# Editing an antibody Fv against a DUF4224 protein from Kingella negevensis

The binder covers a strongly charged patch near the N-terminus of the target, a DUF4224 domain-containing protein from Kingella negevensis. The patch takes in a helix, the loop that follows it and the start of the next helix.

Target sequence: MQTDTFLNRAELHDLTGYKNPSKQREVLKQQGIPFYINARGYPIVCREQLISNKKQPAPKPPTWQPKIHA

Starting antibody Fv: VH: EVQLVESGGGLVQPGGSLRLSCAASGFTFSSYDMSWVRQAPGKGLEWVSLIRDSGSITYYADSVKGRFTISRDNSKNTLYLQMNSLRAEDTAVYYCARAGDDDYDDVLAVWGQGTLVTVSS VL: DIQMTQSPSSLSASVGDRVTITCQASQDIGDELNWYQQKPGKAPKLLIYDATTLQTGVPSRFSGSGSGTDFTFTISSLQPEDIATYYCQQDDSWPWTFGQGTKVEIK

Structure prediction before any mutation:
Amino acid sequence: MQTDTFLNRAELHDLTGYKNPSKQREVLKQQGIPFYINARGYPIVCREQLISNKKQPAPKPPTWQPKIHA
Amino acid sequence: EVQLVESGGGLVQPGGSLRLSCAASGFTFSSYDMSWVRQAPGKGLEWVSLIRDSGSITYYADSVKGRFTISRDNSKNTLYLQMNSLRAEDTAVYYCARAGDDDYDDVLAVWGQGTLVTVSS
Amino acid sequence: DIQMTQSPSSLSASVGDRVTITCQASQDIGDELNWYQQKPGKAPKLLIYDATTLQTGVPSRFSGSGSGTDFTFTISSLQPEDIATYYCQQDDSWPWTFGQGTKVEIK
Repeated sequence: MQTDTFLNRAELHDLTGYKNPSKQREVLKQQGIPFYINARGYPIVCREQLISNKKQPAPKPPTWQPKIHA
Repeated sequence: EVQLVESGGGLVQPGGSLRLSCAASGFTFSSYDMSWVRQAPGKGLEWVSLIRDSGSITYYADSVKGRFTISRDNSKNTLYLQMNSLRAEDTAVYYCARAGDDDYDDVLAVWGQGTLVTVSS
Repeated sequence: DIQMTQSPSSLSASVGDRVTITCQASQDIGDELNWYQQKPGKAPKLLIYDATTLQTGVPSRFSGSGSGTDFTFTISSLQPEDIATYYCQQDDSWPWTFGQGTKVEIK
């Protein structure tokens, strides 16, 4: 497992506002951020999940367009 | 040898400004978070501010928010604290401290000698 | 903000005595509690982090225990060079906060 796949401790502190793992888990759950839990109870957050959220524009209502085929 | 040397302290009137500098040597400055901690004469320690290694994320004590700005120049191995709208209660020795380590912790393991800021009429 | 309360504010003890300082956090901080020593006229020095972990080069007579809200710092056998003020500090949440300090003197 590469260290850059998951957020480090400083990044988790910045993301959740806490270093305490029980508070971190509560914040992540409330914000809907997926995480795994290691054996000591620390949340493990995938960096790719956060990058994907930054790349997604706010959803707009779908615009219907019928397709015409020859 | 790891060293942190603060400078820029002095006497200033209320409402005035000062910029503190902290020159770092003996370690890879850009890999560490940095912090300012102050101590009023005869009083305890008060955390002031922290800046992450990249310089893009900062935190402040409520007592200094909006008046103080922490910054860093990783090319010059220097940490700064711009202090504006100074008040008598800002009188203190200001310490530069290296926060964080290679593993994960924001522990203040290395400290400078401090620089005195006196805010007085 | 998390308030950190140390007890006692000061103490005097003889060389060789066991010294105990307590620190109480106003909220559960897990084990995110550090201890610093500050000798007169000097910058603080980190002794213990994460409540119980001794910083490299710190003598083994220093120890820390506790978690949650109640923490204890112990000097198992006080030495003359341990005259200092000791501070606890939480790094769980912003802003970081210190206890008010405990001054330790030799009698």

Residues are numbered sequentially along each chain, not by an antibody convention. On the first helix, target D14 meets heavy-chain R52, I57 and Y59, while target R9 and H13 lie against heavy-chain Y104 and light-chain W94, respectively. In the loop, target K19 is ringed by light-chain E32, D91 and D92 and heavy-chain D105. Target Y18, N20 and K23 also face the light chain.

Every structure and every effect on binding described here is a computed prediction, plausible at best and never measured. Each step applies script-chosen edits to the best design so far, called the incumbent.

## 1. Light-chain S93→T

Light-chain S93→T leaves the modelled interaction about as strong as before. Serine at this CDR-L3 position rests against target Y18, and threonine does the same. Its extra methyl group finds no new partner, and the starting design remains the incumbent.

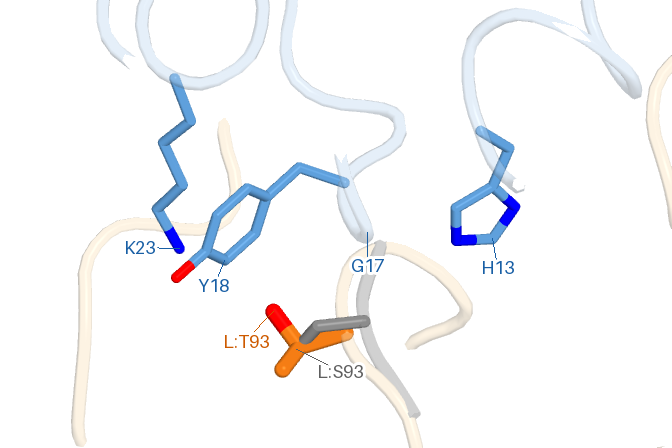
Light-chain S93→T beside target H13, G17, Y18 and K23, with the old side chain in gray, the new one in orange and target residues in blue. In every panel, a dashed line is a polar contact in that particular model; some don't hold up in repeat predictions, and the text doesn't count them.

## 2. Light-chain E32→W

With light-chain E32→W, the modelled interaction is essentially unchanged. The CDR-L1 glutamate forms salt bridges with target R9 and K19 and lies along the lysine. Tryptophan gives up the charge pairing, but packs against target R9, K19 and N20 and hydrogen-bonds to the K19 backbone. The new contacts appear to offset the lost ones, and the edit is not kept.

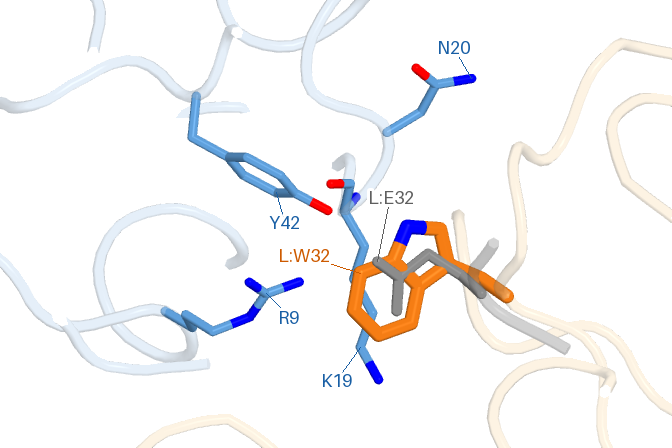
Light-chain E32→W with target R9, K19, N20 and Y42.

## 3. Light-chain D91→E

Light-chain D91→E makes no appreciable difference to the modelled interaction. Aspartate in CDR-L3 both touches target K19 and forms a salt bridge with it, whereas the longer glutamate retains only the salt bridge. Either acid seems able to serve the lysine, and the incumbent keeps aspartate.

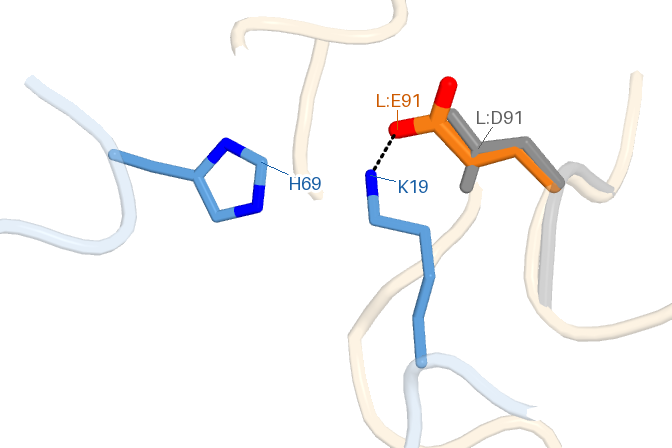
Light-chain D91→E with target K19 and H69, the old binder superimposed on the new pose.

## 4. Heavy-chain Y59→F + light-chain D91→R

Heavy-chain Y59→F + light-chain D91→R makes the modelled interaction much weaker. The variant cannot be placed reliably on the target, so only the old contacts guide interpretation. Phenylalanine lacks the hydroxyl with which the CDR-H2 tyrosine can hydrogen-bond to target D14, and arginine puts a positive charge where an acid paired with target K19. Either edit could be responsible, and both are discarded.

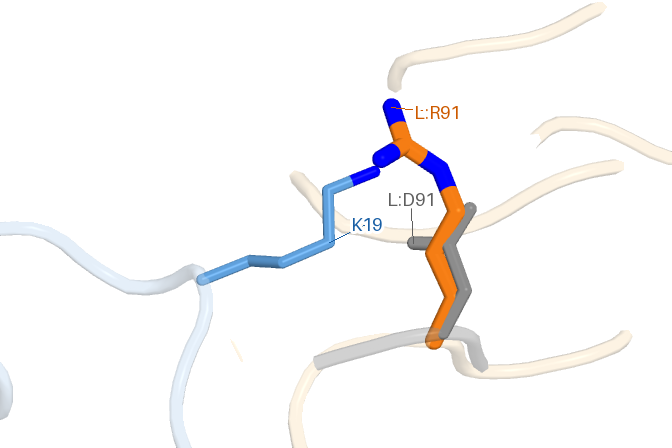
Light-chain D91→R with target K19, the variant superimposed on the earlier design's pose.

## 5. Light-chain G30→A

After light-chain G30→A, the modelled interaction gets stronger. Glycine in CDR-L1 only grazes target N20, while the alanine methyl group sits against it. The binder also shifts: light-chain Q27 gains a hydrogen bond to target K23 and light-chain D28 gains one to target N20. Light-chain D91 loses its packing against target K19 but retains the salt bridge.

The gain may come from the added packing, from a less flexible loop or from the new hydrogen bonds. This variant becomes the incumbent.

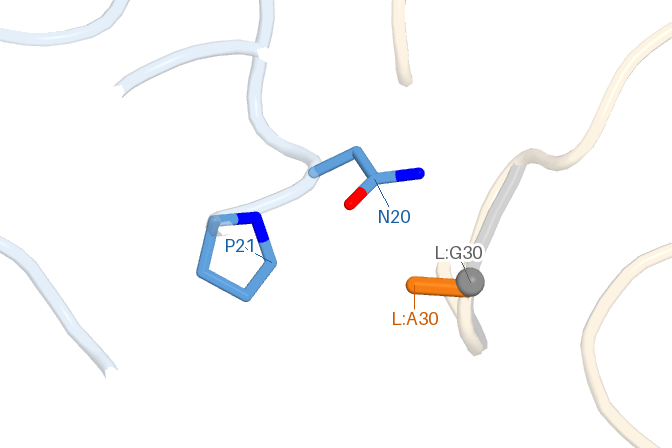
Light-chain G30→A with target N20 and P21, the old binder superimposed on the new pose.

## 6. Heavy-chain D101→W

Heavy-chain D101→W has little effect on the modelled interaction. Neither residue makes a lasting contact with the target from this CDR-H3 position, which probably explains why so large a change in size and charge is tolerated. The incumbent stands.

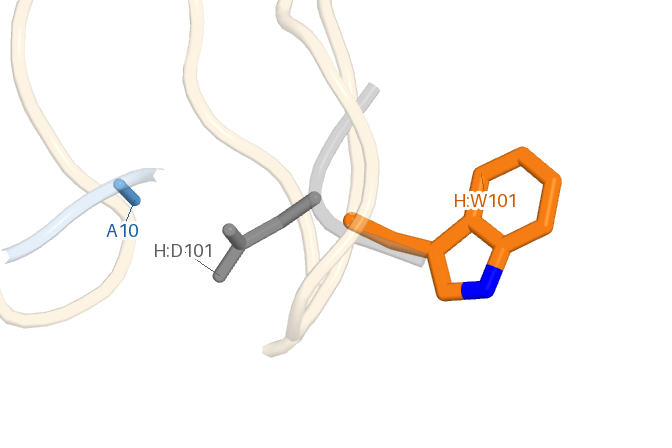
Heavy-chain D101→W with target A10.

## 7. Light-chain D91→Q

Light-chain D91→Q leaves the modelled interaction far weaker, with no dependable arrangement of the complex. The incumbent's aspartate forms a salt bridge with target K19, which a neutral amide cannot do. Glutamine is close in size to the glutamate tolerated in step 3, so negative charge is the likely requirement, although the two steps start from different incumbents. That reading also fits the arginine variant of step 4. The edit is dropped.

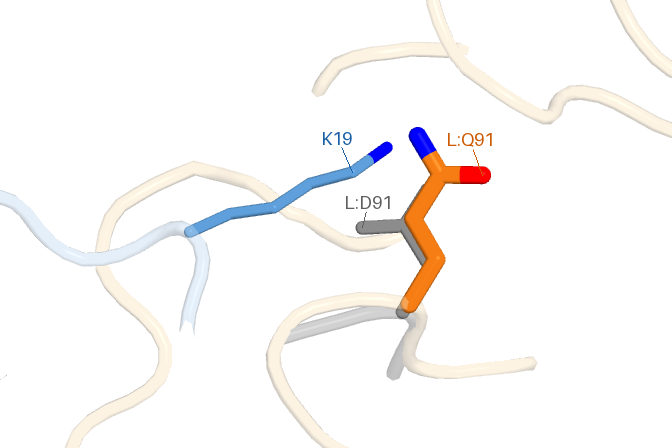
Light-chain D91→Q with target K19.

## 8. Heavy-chain R52→K + light-chain D92→K

With heavy-chain R52→K + light-chain D92→K, the modelled interaction weakens sharply and the binder's position becomes uncertain. In the incumbent, heavy-chain R52 in CDR-H2 forms a salt bridge with target D14. Light-chain D92 in CDR-L3 hydrogen-bonds through its backbone to target H13 and K19, while its side chain engages the backbone of target K19 and N20 and the charge of target K23.

Lysine cannot accept those side-chain hydrogen bonds and would be expected to repel target K23. The heavy-chain edit preserves charge but changes its geometry, so it may also contribute. Neither is retained.

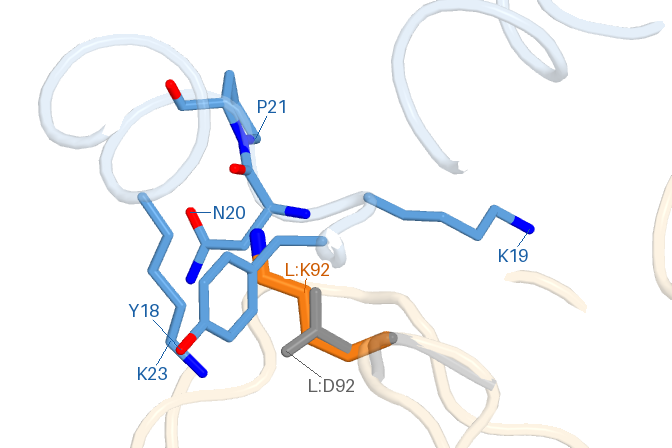
Light-chain D92→K with target Y18, K19, N20, P21 and K23, the variant superimposed on the earlier design's pose.

## 9. Heavy-chain R52→N + light-chain D28→G

Heavy-chain R52→N + light-chain D28→G gives a much weaker modelled interaction and no trustworthy pose. Asparagine, short and neutral, cannot replace the arginine's salt bridge to target D14. In CDR-L1, glycine removes the side chain that hydrogen-bonds to target N20 and may loosen a backbone that bonds to target N20 and K23. The two effects cannot be separated, and the incumbent is unchanged.

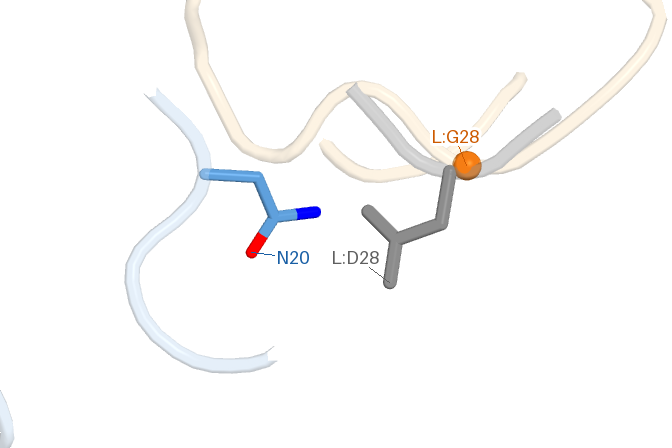
Light-chain D28→G with target N20, the variant superimposed on the earlier design's pose.

## 10. Heavy-chain D102→R + light-chain W96→Y

Heavy-chain D102→R + light-chain W96→Y strengthens the modelled interaction. The CDR-L3 tryptophan hardly reaches target H13, whereas the smaller tyrosine settles against it in a shifted pose. In CDR-H3, neither the aspartate nor the arginine holds a consistent target contact.

The tyrosine offers the more visible explanation, but the charge reversal could act indirectly on loop shape, and neither edit is tested alone. Both pass into the new incumbent.

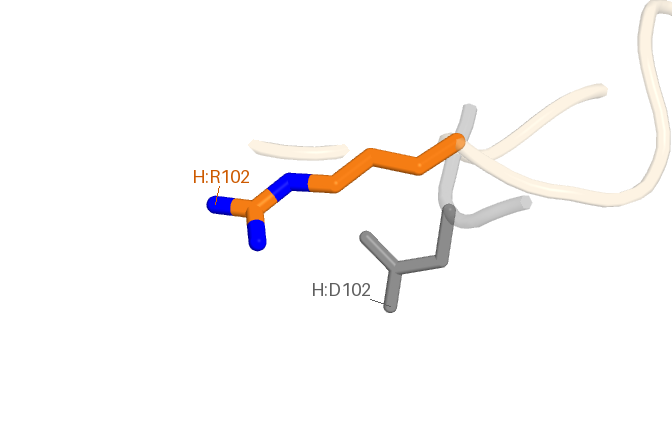
Heavy-chain D102→R, with no target residue near enough to be drawn.

## 11. Light-chain A30→Y

Light-chain A30→Y makes the modelled interaction much weaker. Tyrosine preserves alanine's contact with target N20 and extends to target P21, so the contacts do not explain the loss. Touching more of the target is evidently no guarantee of a better prediction, and alanine stays.

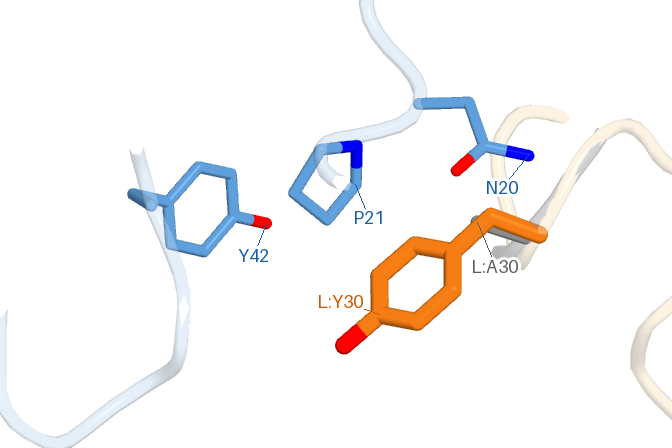
Light-chain A30→Y with target N20, P21 and Y42.

## 12. Light-chain D28→A + D92→Y

Under light-chain D28→A + D92→Y, the modelled interaction becomes far weaker, and the complex has no well-defined geometry. Alanine cannot make the side-chain hydrogen bond to target N20. Tyrosine puts a bulky neutral ring in place of the carboxylate that holds the target loop's backbone and pairs with target K23. As in step 8, losing light-chain D92 is a plausible cause, but a second edit prevents a firm assignment. Both edits are set aside.

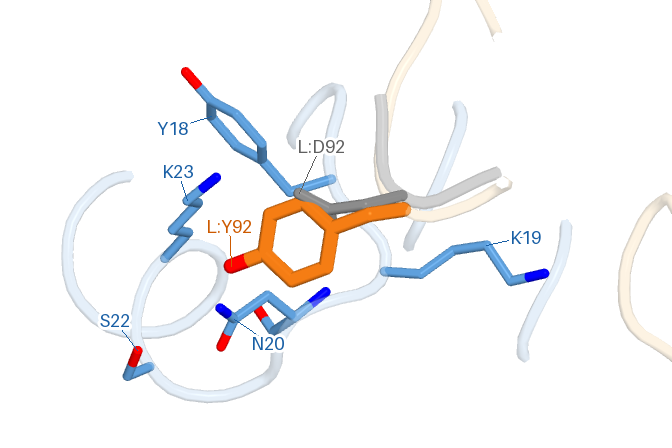
Light-chain D92→Y with target Y18, K19, N20, S22 and K23, the variant superimposed on the earlier design's pose.

## 13. Light-chain D28→E + S93→I

Light-chain D28→E + S93→I greatly weakens the modelled interaction. Glutamate keeps the backbone hydrogen bond to target K23 but loses those to target N20, and light-chain Q27 lets go of target K23. Isoleucine rests on target Y18 as serine did.

Elsewhere, heavy-chain D105 gains a salt bridge to target K19 and light-chain Y96 a hydrogen bond to target H13, apparently without making up the loss. Disruption around target N20 is a reasonable explanation, though the bulkier isoleucine may share the cost. The incumbent holds.

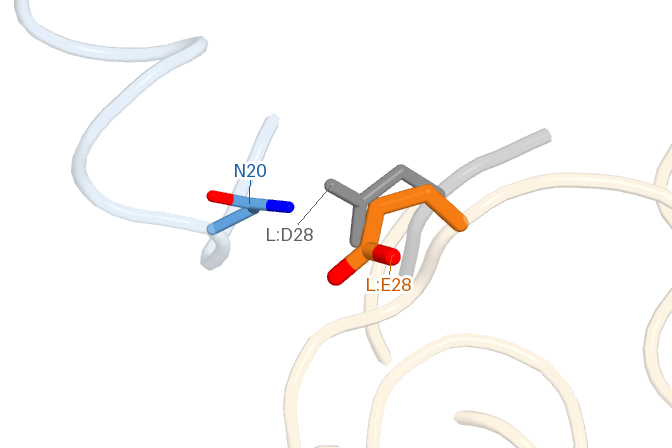
Light-chain D28→E with target N20.

## 14. Light-chain E32→D

With light-chain E32→D, the modelled interaction gets much weaker and the binder can no longer be positioned with confidence. Aspartate keeps the charge but is one methylene shorter than the glutamate that pairs with target R9 and K19 and lies along the lysine. Since neutral tryptophan is tolerated in step 2, reach and packing seem to matter more here than charge alone. Glutamate is retained.

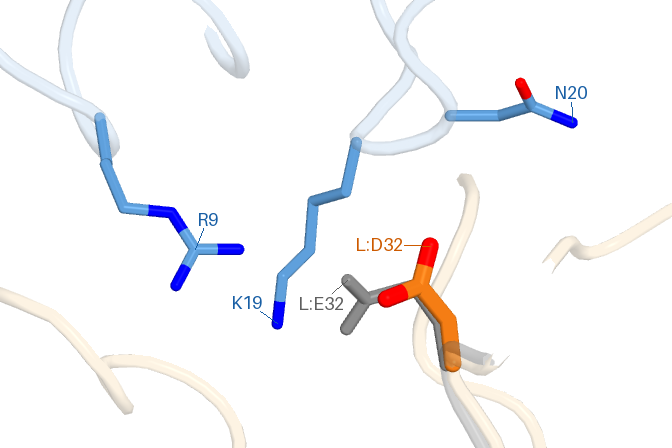
Light-chain E32→D with target R9, K19 and N20, the variant superimposed on the earlier design's pose.

## 15. Heavy-chain D103→P

Heavy-chain D103→P yields a stronger modelled interaction. Both residues merely brush target R9, and the contacts change elsewhere. Heavy-chain Y104 gains packing against target N8, heavy-chain D106 forms a salt bridge with target K19, and light-chain D91 adds a backbone hydrogen bond to that lysine. Light-chain E32 loses its salt bridges to target R9 and K19 but still lies against the latter.

Proline restricts the backbone and may favor a CDR-H3 shape that presents its neighbors better, although removing the acid could also matter. The variant becomes the incumbent.

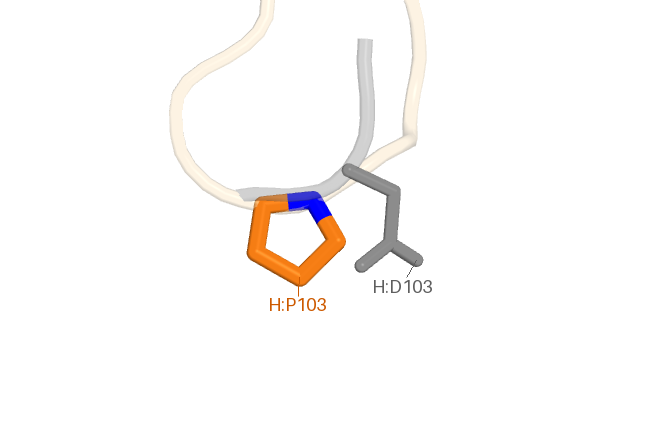
Heavy-chain D103→P, with no target residue near enough to be drawn.

## 16. Light-chain A30→Y

Applied to the current incumbent, light-chain A30→Y leaves the modelled interaction about the same. Tyrosine touches target P21 and Y42 as well as N20, while heavy-chain Y104 loses contact with target A10. The contrast with step 11 suggests that the cost of a large ring here depends on the rest of the binder, which now includes heavy-chain P103. It improves on alanine in neither setting and is not adopted.

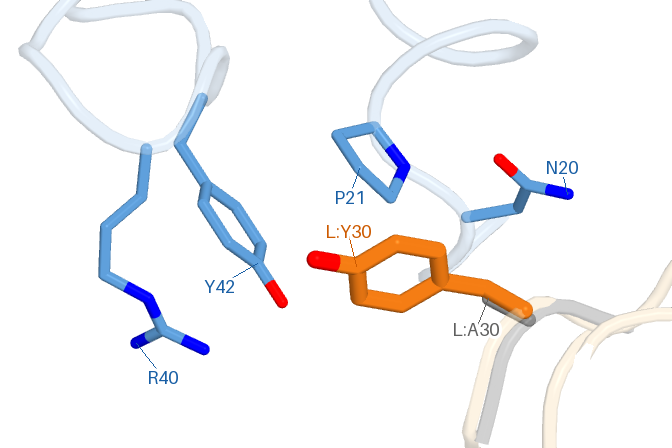
Light-chain A30→Y with target N20, P21, R40 and Y42.

## 17. Heavy-chain D53→S

After heavy-chain D53→S, the modelled interaction holds steady. Although this CDR-H2 position adjoins heavy-chain R52, neither aspartate nor serine engages the target persistently, so the lost charge probably has little to act on. The edit is not carried forward.

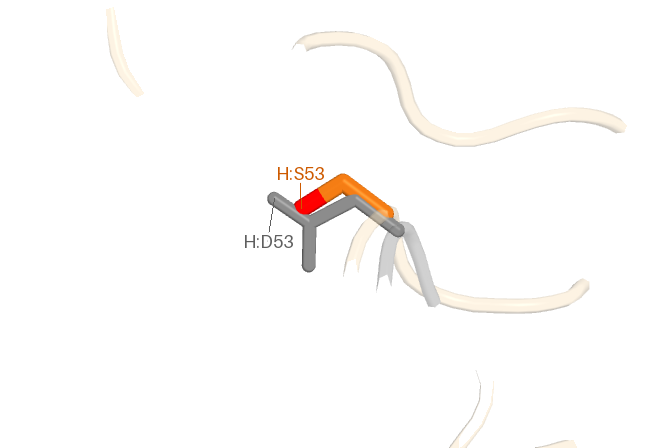
Heavy-chain D53→S, with no target residue near enough to be drawn.

## The final design and what the target favors

The best design is the incumbent from step 15, which carries heavy-chain D102→R + D103→P and light-chain G30→A + W96→Y. Its modelled interaction is much stronger than that of the starting design, and its interface is predicted with moderate confidence.

Final antibody Fv: VH: EVQLVESGGGLVQPGGSLRLSCAASGFTFSSYDMSWVRQAPGKGLEWVSLIRDSGSITYYADSVKGRFTISRDNSKNTLYLQMNSLRAEDTAVYYCARAGDRPYDDVLAVWGQGTLVTVSS VL: DIQMTQSPSSLSASVGDRVTITCQASQDIADELNWYQQKPGKAPKLLIYDATTLQTGVPSRFSGSGSGTDFTFTISSLQPEDIATYYCQQDDSWPYTFGQGTKVEIK

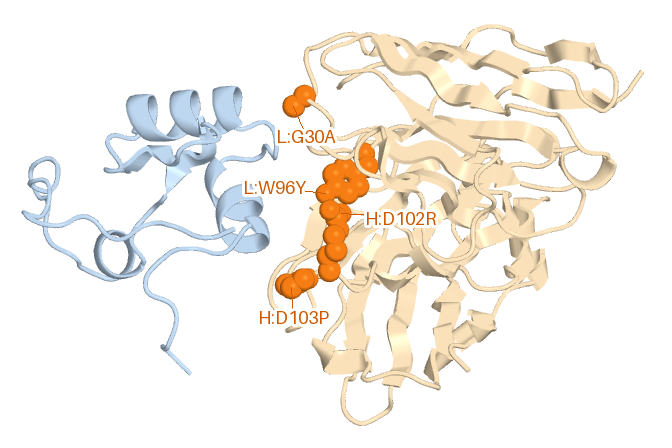
The whole final complex, with the target in pale blue, the binder in pale orange and side chains that differ from the start as orange spheres.

The predictions favor a close polar fit around target K19, N20 and K23. The clearest preferences are an acid at light-chain position 91 and a side chain at light-chain position 32 long enough to lie against target K19, with heavy-chain D106 supplying further negative charge. Light-chain D28 and D92 hydrogen-bond to this stretch, and heavy-chain R52 and Y59 offer a positive charge and a hydroxyl to target D14. These four appear worth preserving, though each is changed only in paired edits.

Around that core, the predictions favor modest packing: alanine at light-chain position 30 against target N20, a small side chain at light-chain position 93 against target Y18, and aromatic rings at light-chain positions 94 and 96 against target H13. Heavy-chain Y104 covers target N8 and A10, with proline preferred just before it. Heavy-chain R102 is less certain, since it is never tested alone and ends up near the like charge of target R9.

The edits at heavy-chain positions 53 and 101, which lack lasting contacts, bring no predicted gain. The predictions argue against adding a large ring at light-chain position 30, shortening light-chain E32, or neutralizing or reversing the CDR-L3 acids that face target K19 and K23.